# Side-chain preferences at an antibody interface with an HPt domain-containing protein

A glutamate in a short loop between helices is the most distinctive residue of this site on an HPt domain-containing protein from Azospirillum. Beside it lies a helical surface rich in alanine and bordered by charged side chains. The binder is an antibody Fv. Every structure and every effect on binding described here comes from computation rather than experiment.

Target sequence: MSEPQADLLDEEQVSLLLEVLTAEDWDASVAGFTDNGRKTVDRLIAQASAGEPHDRTAHTLKGTALNLGAAALGRLAKELEHAPSADVVAQADHLCDLLERSLAALRTCKPIDV

Starting Fv: VH: EVQLVQSGAEVKKPGASVKVSCKASGYDFTKYFMHWVRQAPGQGLEWIGGIGPKSGETIYRRKFQGRVTMTADTSTSTVYMELSSLRSEDTAVYYCARTKYMSLGYWGQGTLVTVSS VL: DVQVTQSPSSLSASVGDRVTITCRSSQSSPYHKTGYYVSWYLHKPGKAPQLLIYEGSNRASGVPDRFSGSGSGTDFTLTISSLQPEDFATYYCMQIYPQTFTFGQGTKVEIK

Numbering is sequential along each chain. Binder residues are labelled heavy or light, and all others belong to the target. Initially, heavy residues 99 to 102 hydrogen-bond to the loop glutamate, E52, while the first light-chain binding loop, CDR-L1, lies over D42. Each mutant is made from and compared with the baseline, the best design so far.

## The rim of the site

The first mutant combines heavy E to K at position 57 with light Q to M at position 99. Heavy E57 hydrogen-bonds to the A86 backbone, and light Q99 rests against V89. Assuming the binder acquires both mutations, the complex is predicted to be about as stable as before, and the baseline stays. Methionine keeps the V89 contact while lysine only grazes A86, suggesting that the hydrogen bond is dispensable.

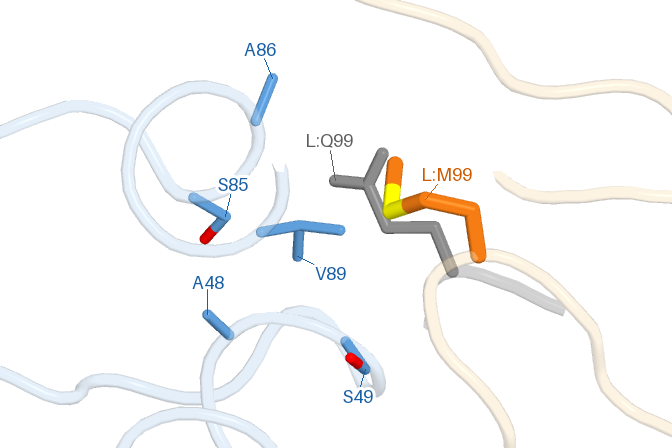
Light Q to M at position 99 is shown near S49, A86 and V89, with the old side chain gray, the new one orange and target residues blue. Dashes in these pictures mark polar contacts in a single prediction; the text goes by what most predictions agree on, which may be fewer bonds.

The next mutant carries heavy Y to L at position 32, heavy E to D at position 57 and light Y to W at position 37. Heavy Y32 lies against E52 and P53, heavy E57 bonds to A86, and light Y37 covers R43 and A46. Introducing these mutations is expected to lower binding sharply. Leucine loses P53 and aspartate loses the A86 bond. Tryptophan keeps its neighbours, but light H32 loses its backbone bond to D42 and light Q99 leaves V89. Several small losses may add up.

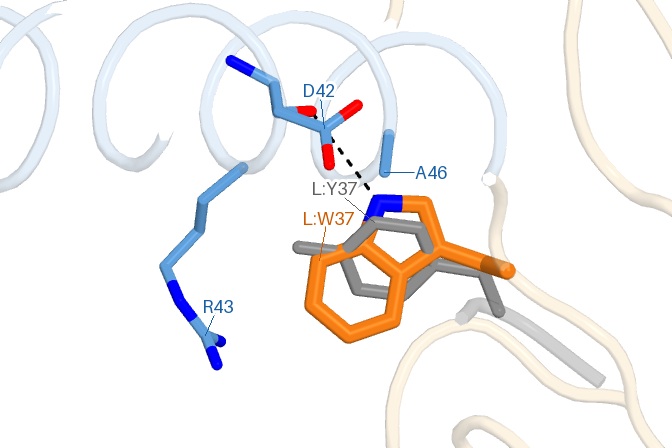
Light Y to W at position 37 is shown with D42, R43 and A46.

Another mutant makes heavy E to R at position 57, heavy Y to R at position 101 and light Q to R at position 99. The original residues contact A86, E52 and V89, respectively. When these arginines enter the baseline, predicted binding declines steeply. No reliable bound arrangement emerges, so contacts cannot explain the result, although the added bulk and positive charge are plausible causes.

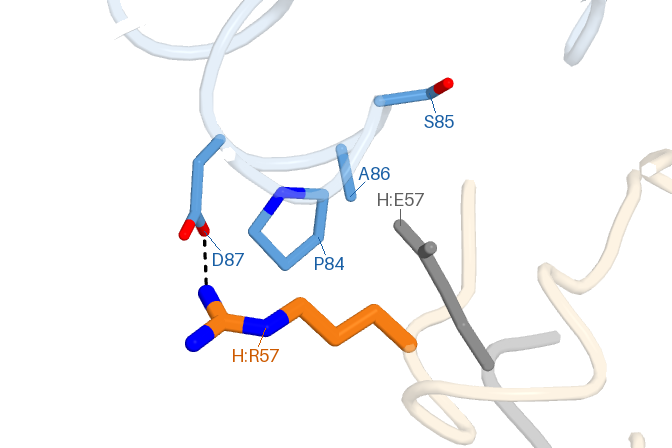
Heavy E to R at position 57 is shown beside P84, S85, A86 and D87.

## CDR-H1 and CDR-L1, facing E52 and D42

Heavy Y to N at position 32 accompanies light H to Q at position 32 and light T to Y at position 34. Heavy Y32 covers E52 and P53, both light residues hydrogen-bond to D42, and light H32 also bonds to E100. The computed effect on binding, judged against the baseline, is neutral. Asparagine and glutamine make only glancing contact, but light Y34 meets R38 and D42 and bonds to E100, which may compensate.

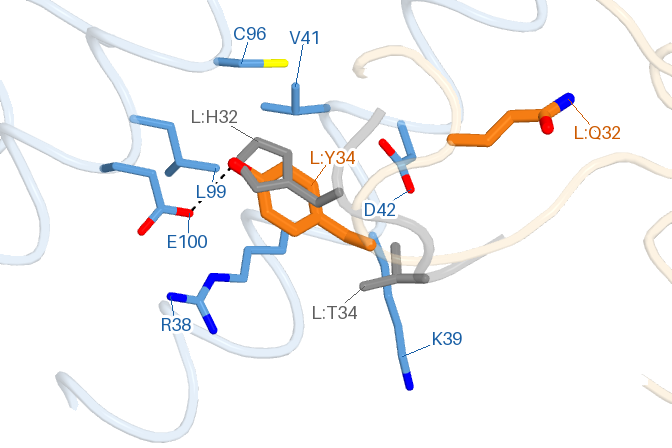
Light T to Y at position 34 and H to Q at position 32 are shown near R38, D42 and E100.

The following mutant has heavy Y to F at position 32, light K to R at position 33 and light E to S at position 55. Heavy Y32 contacts E52 and P53, light K33 brushes D42, and light E55 forms a salt bridge with R43. Against the baseline, these mutations are predicted to leave binding essentially unchanged. Phenylalanine preserves the ring contacts, light R33 gains a backbone bond to D42, and serine gives up the salt bridge. Neither that bridge nor the tyrosine hydroxyl appears essential. The starting Fv remains the baseline.

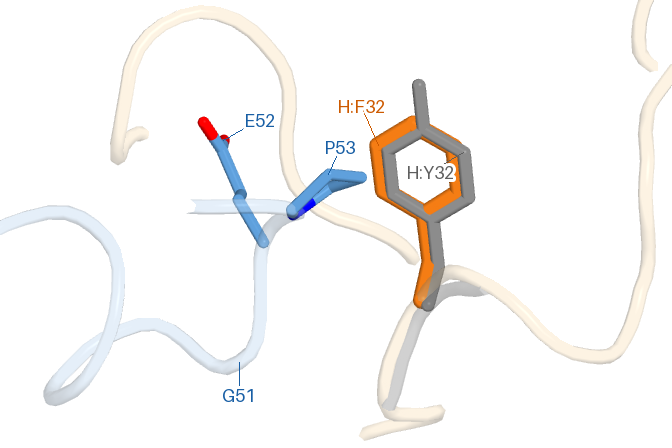
Heavy Y to F at position 32 is shown with G51, E52 and P53.

## CDR-L3 and CDR-H3, around A46 and A50

Heavy K to S at position 31 is paired with light I to L at position 96. The lysine skims G51, E52 and P53, and the isoleucine scarcely reaches A46, S49 and A50. With both mutations, the complex is predicted to be more stable, and this mutant becomes the baseline. Serine remains peripheral, whereas leucine settles against A46, S49 and A50. Its branch lies farther from the backbone and may fit these small residues better, although neither mutation is tested alone.

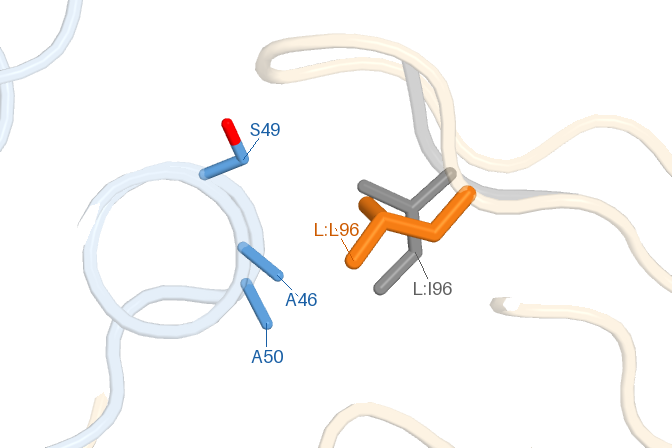
Light I to L at position 96 is shown with A46, S49 and A50.

Next come heavy S to D at position 31, heavy M to Q at position 102 and light Y to L at position 97. Heavy M102 lies across A46, Q47 and A50, while heavy S31 grazes the E52 loop and light Y97 grazes S49. Introducing these mutations is expected to leave binding intact, and they are not retained. Glutamine adds a hydrogen bond to E52, but heavy K100 and Y101 lose their backbone bonds to it, possibly an even exchange. The other replacements remain peripheral.

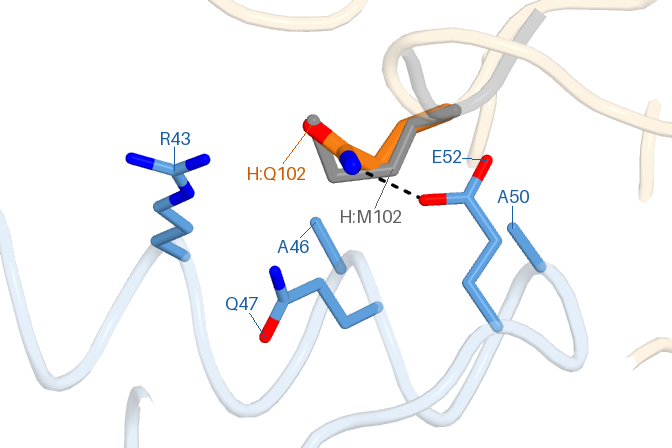
Heavy M to Q at position 102 is shown near A46, Q47, A50 and E52.

## The light-chain loops, between D42 and V89

A further mutant combines heavy Y to F at position 101, light T to L at position 34 and light Q to M at position 99. Heavy Y101 bonds to E52 through its backbone, light T34 touches R38 and K39 and bonds to D42, and light Q99 contacts S49 and V89. When these enter the baseline, modelled binding holds steady. Phenylalanine keeps the backbone bond, light L34 loses the D42 bonds, and light H32 also loses contacts. Methionine lies against S49 and V89, perhaps offsetting those losses.

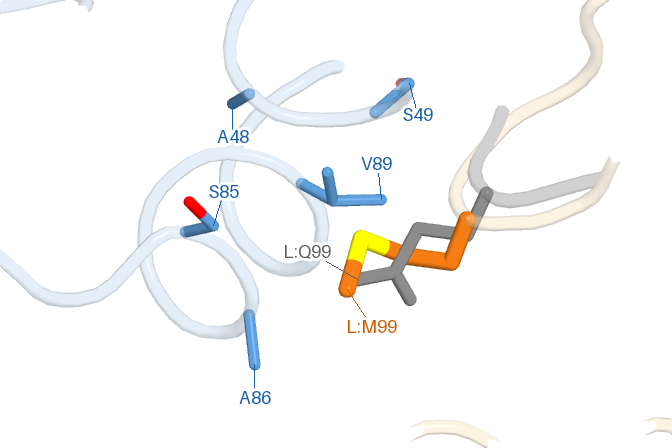
Light Q to M at position 99 is shown near S49 and V89.

Light T to L at position 34 and light Q to M at position 99 are then made without the heavy mutation, again replacing partners of D42 and V89. The predicted effect is neutral, and the baseline stands. Leucine makes no lasting contact, while methionine spreads over S49, S85, A86 and V89. Comparison with the preceding mutant suggests that the heavy Y101 hydroxyl contributes little.

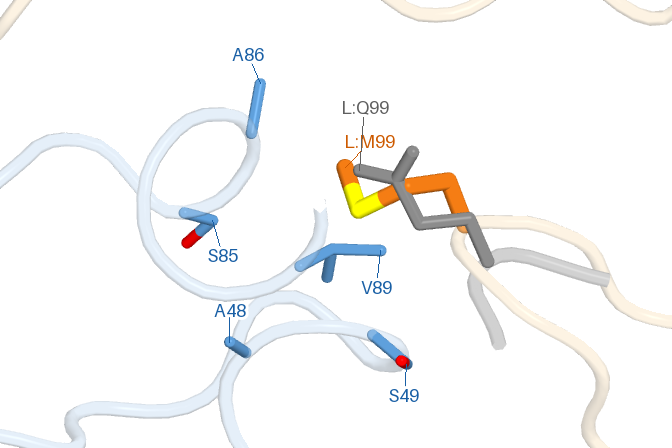
Light Q to M at position 99 is shown with S49, S85, A86 and V89.

The next mutant has light H to L at position 32, T to L at position 34 and Q to F at position 99. Histidine bonds to D42 and E100, threonine to D42, and the glutamine backbone to S49. Against the baseline, this Fv is predicted to bind about equally well and is not kept. Light L32 reaches I45 and A46, light L34 has no stable partner, and light F99 covers S49, S85, A86 and V89. Nonpolar contact may substitute for the lost hydrogen bonds.

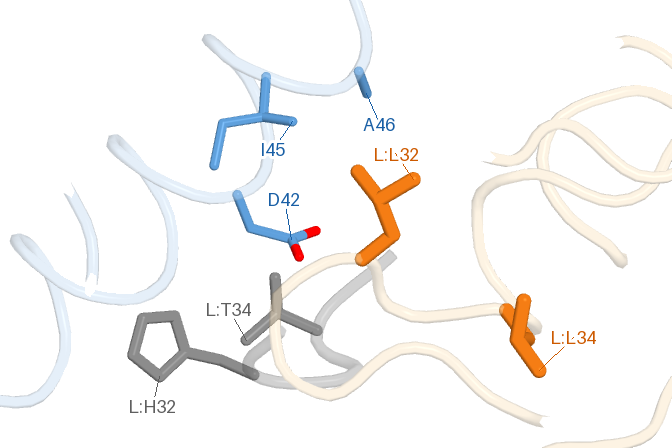
Light H to L at position 32 and T to L at position 34 are shown with D42, I45 and A46, with the old binder superimposed on the new pose.

Another light-chain mutant carries Y to K at position 31, Y to F at position 37 and L to Y at position 96. Light Y31 touches I45, A92 and C96, light Y37 touches A46, and light L96 meets A46, S49 and A50. Assuming the binder acquires these mutations, the complex is predicted to be far less stable. Its geometry is too uncertain to assign contacts. Tyrosine may be too large at light position 96, but the other mutations could contribute.

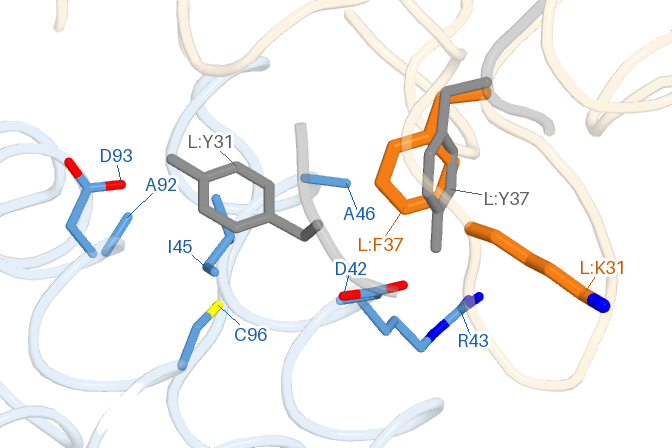
Light Y to K at position 31 and Y to F at position 37 are shown near I45, A46, A92 and C96, with the mutant superimposed on the earlier pose.

Light T to L at position 34 now accompanies light Y to G at position 97 and light P to L at position 98. Threonine bonds to D42, tyrosine brushes S49, and proline brushes S49 and V89. Introducing these mutations is expected to raise binding, and all pass into the baseline. Light L34 rests on I45 and A46, light L98 meets V89, and glycine hardly contacts S49. Because light L34 also occurs in neutral mutants, its new contacts probably depend on context, perhaps a more flexible CDR-L3 that lets the light chain reseat.

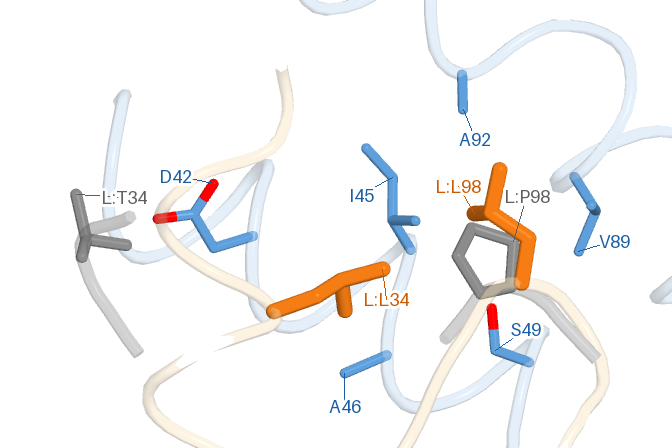
Light T to L at position 34 and P to L at position 98 are shown near I45, A46 and V89, with the old binder superimposed on the new pose.

## The helical face and its borders

Heavy E to R at position 57 is combined with light L to K at position 96 and light G to S at position 97. Glutamate bonds to A86, leucine covers A46, S49 and A50, and glycine lies near S49. When these enter the baseline, predicted binding falls greatly, and they are discarded. No dependable pose is available to explain the loss. Burying lysine against alanines is likely to be costly, although an effect of the arginine or serine cannot be excluded.

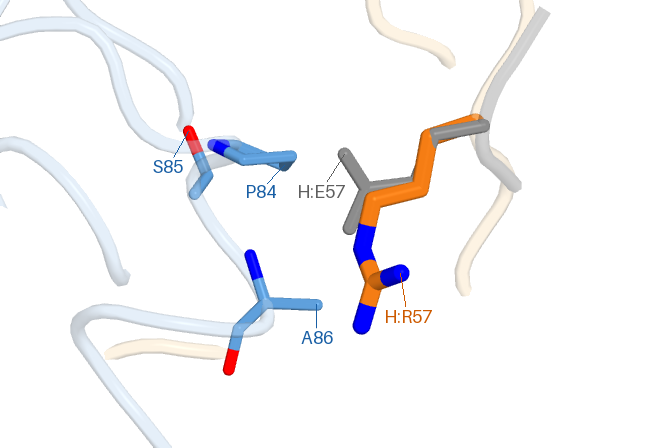
Heavy E to R at position 57 is shown with P84, S85 and A86, with the mutant superimposed on the earlier pose.

Heavy Y to E at position 101 is made with heavy S to A at position 103 and light Y to K at position 31. Heavy Y101 bonds to E52 through its backbone, heavy S103 has no persistent contact, and light Y31 now lies against D93 and C96. The computed effect on binding, judged against the baseline, is an improvement, and the mutations are retained. Heavy E101 keeps the backbone bond and adds a salt bridge to R43, light K31 forms one with D97, and heavy A103 stays off the target. Charge complementarity is the likely reason, though neither bridge is isolated. Light K31 also occurs in an earlier mutant predicted to bind far worse, so it does not guarantee a gain.

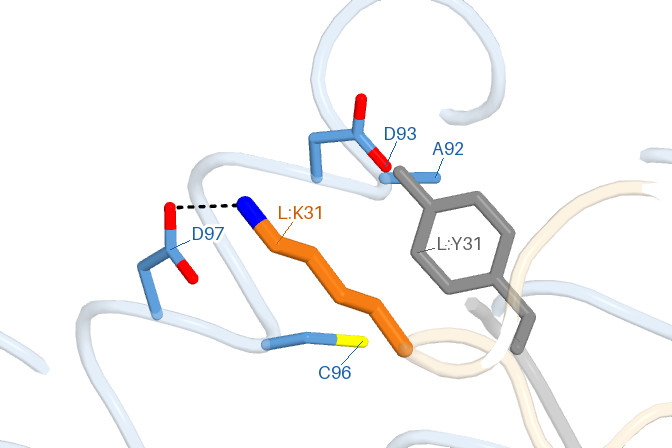
Light Y to K at position 31 is shown with A92, D93, C96 and D97.

## The whole interface

This last mutant is the best design overall and is predicted to bind far better than the starting Fv, with a confidently modelled interface. It carries heavy S31, E101 and A103, and light K31, L34, L96, G97 and L98.

Final Fv: VH: EVQLVQSGAEVKKPGASVKVSCKASGYDFTSYFMHWVRQAPGQGLEWIGGIGPKSGETIYRRKFQGRVTMTADTSTSTVYMELSSLRSEDTAVYYCARTKEMALGYWGQGTLVTVSS VL: DVQVTQSPSSLSASVGDRVTITCRSSQSSPKHKLGYYVSWYLHKPGKAPQLLIYEGSNRASGVPDRFSGSGSGTDFTLTISSLQPEDFATYYCMQLGLQTFTFGQGTKVEIK

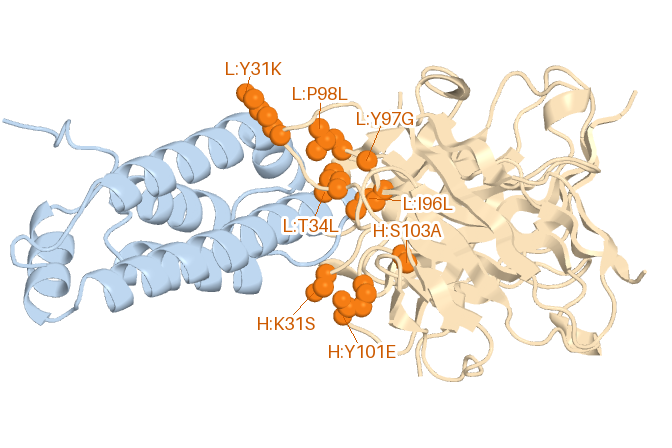
The final complex is shown with the target pale blue, the binder pale orange and side chains that differ from the start as orange spheres.

The predictions favor a heavy chain that holds the target loop, with heavy T99 and the backbone of heavy positions 101 and 102 bonding to E52, and heavy F33 and H35 bonding to the G51 and A50 backbones. On the helical face, they favor medium-sized nonpolar side chains: light L96 and heavy M102 around A46 and A50, and, together with light G97, light L34 on I45 and light L98 on V89. At the borders, they favor an acid at heavy position 101 facing R43, combined with a base at light position 31 facing D97.

Extra nonpolar contact at light position 99 brings no evident predicted gain. The combinations to avoid include those placing tyrosine or lysine at light position 96, arginines around the rim, or tryptophan at light position 37 alongside shorter side chains at heavy positions 32 and 57. Each of these preferences rests on mutations made in groups.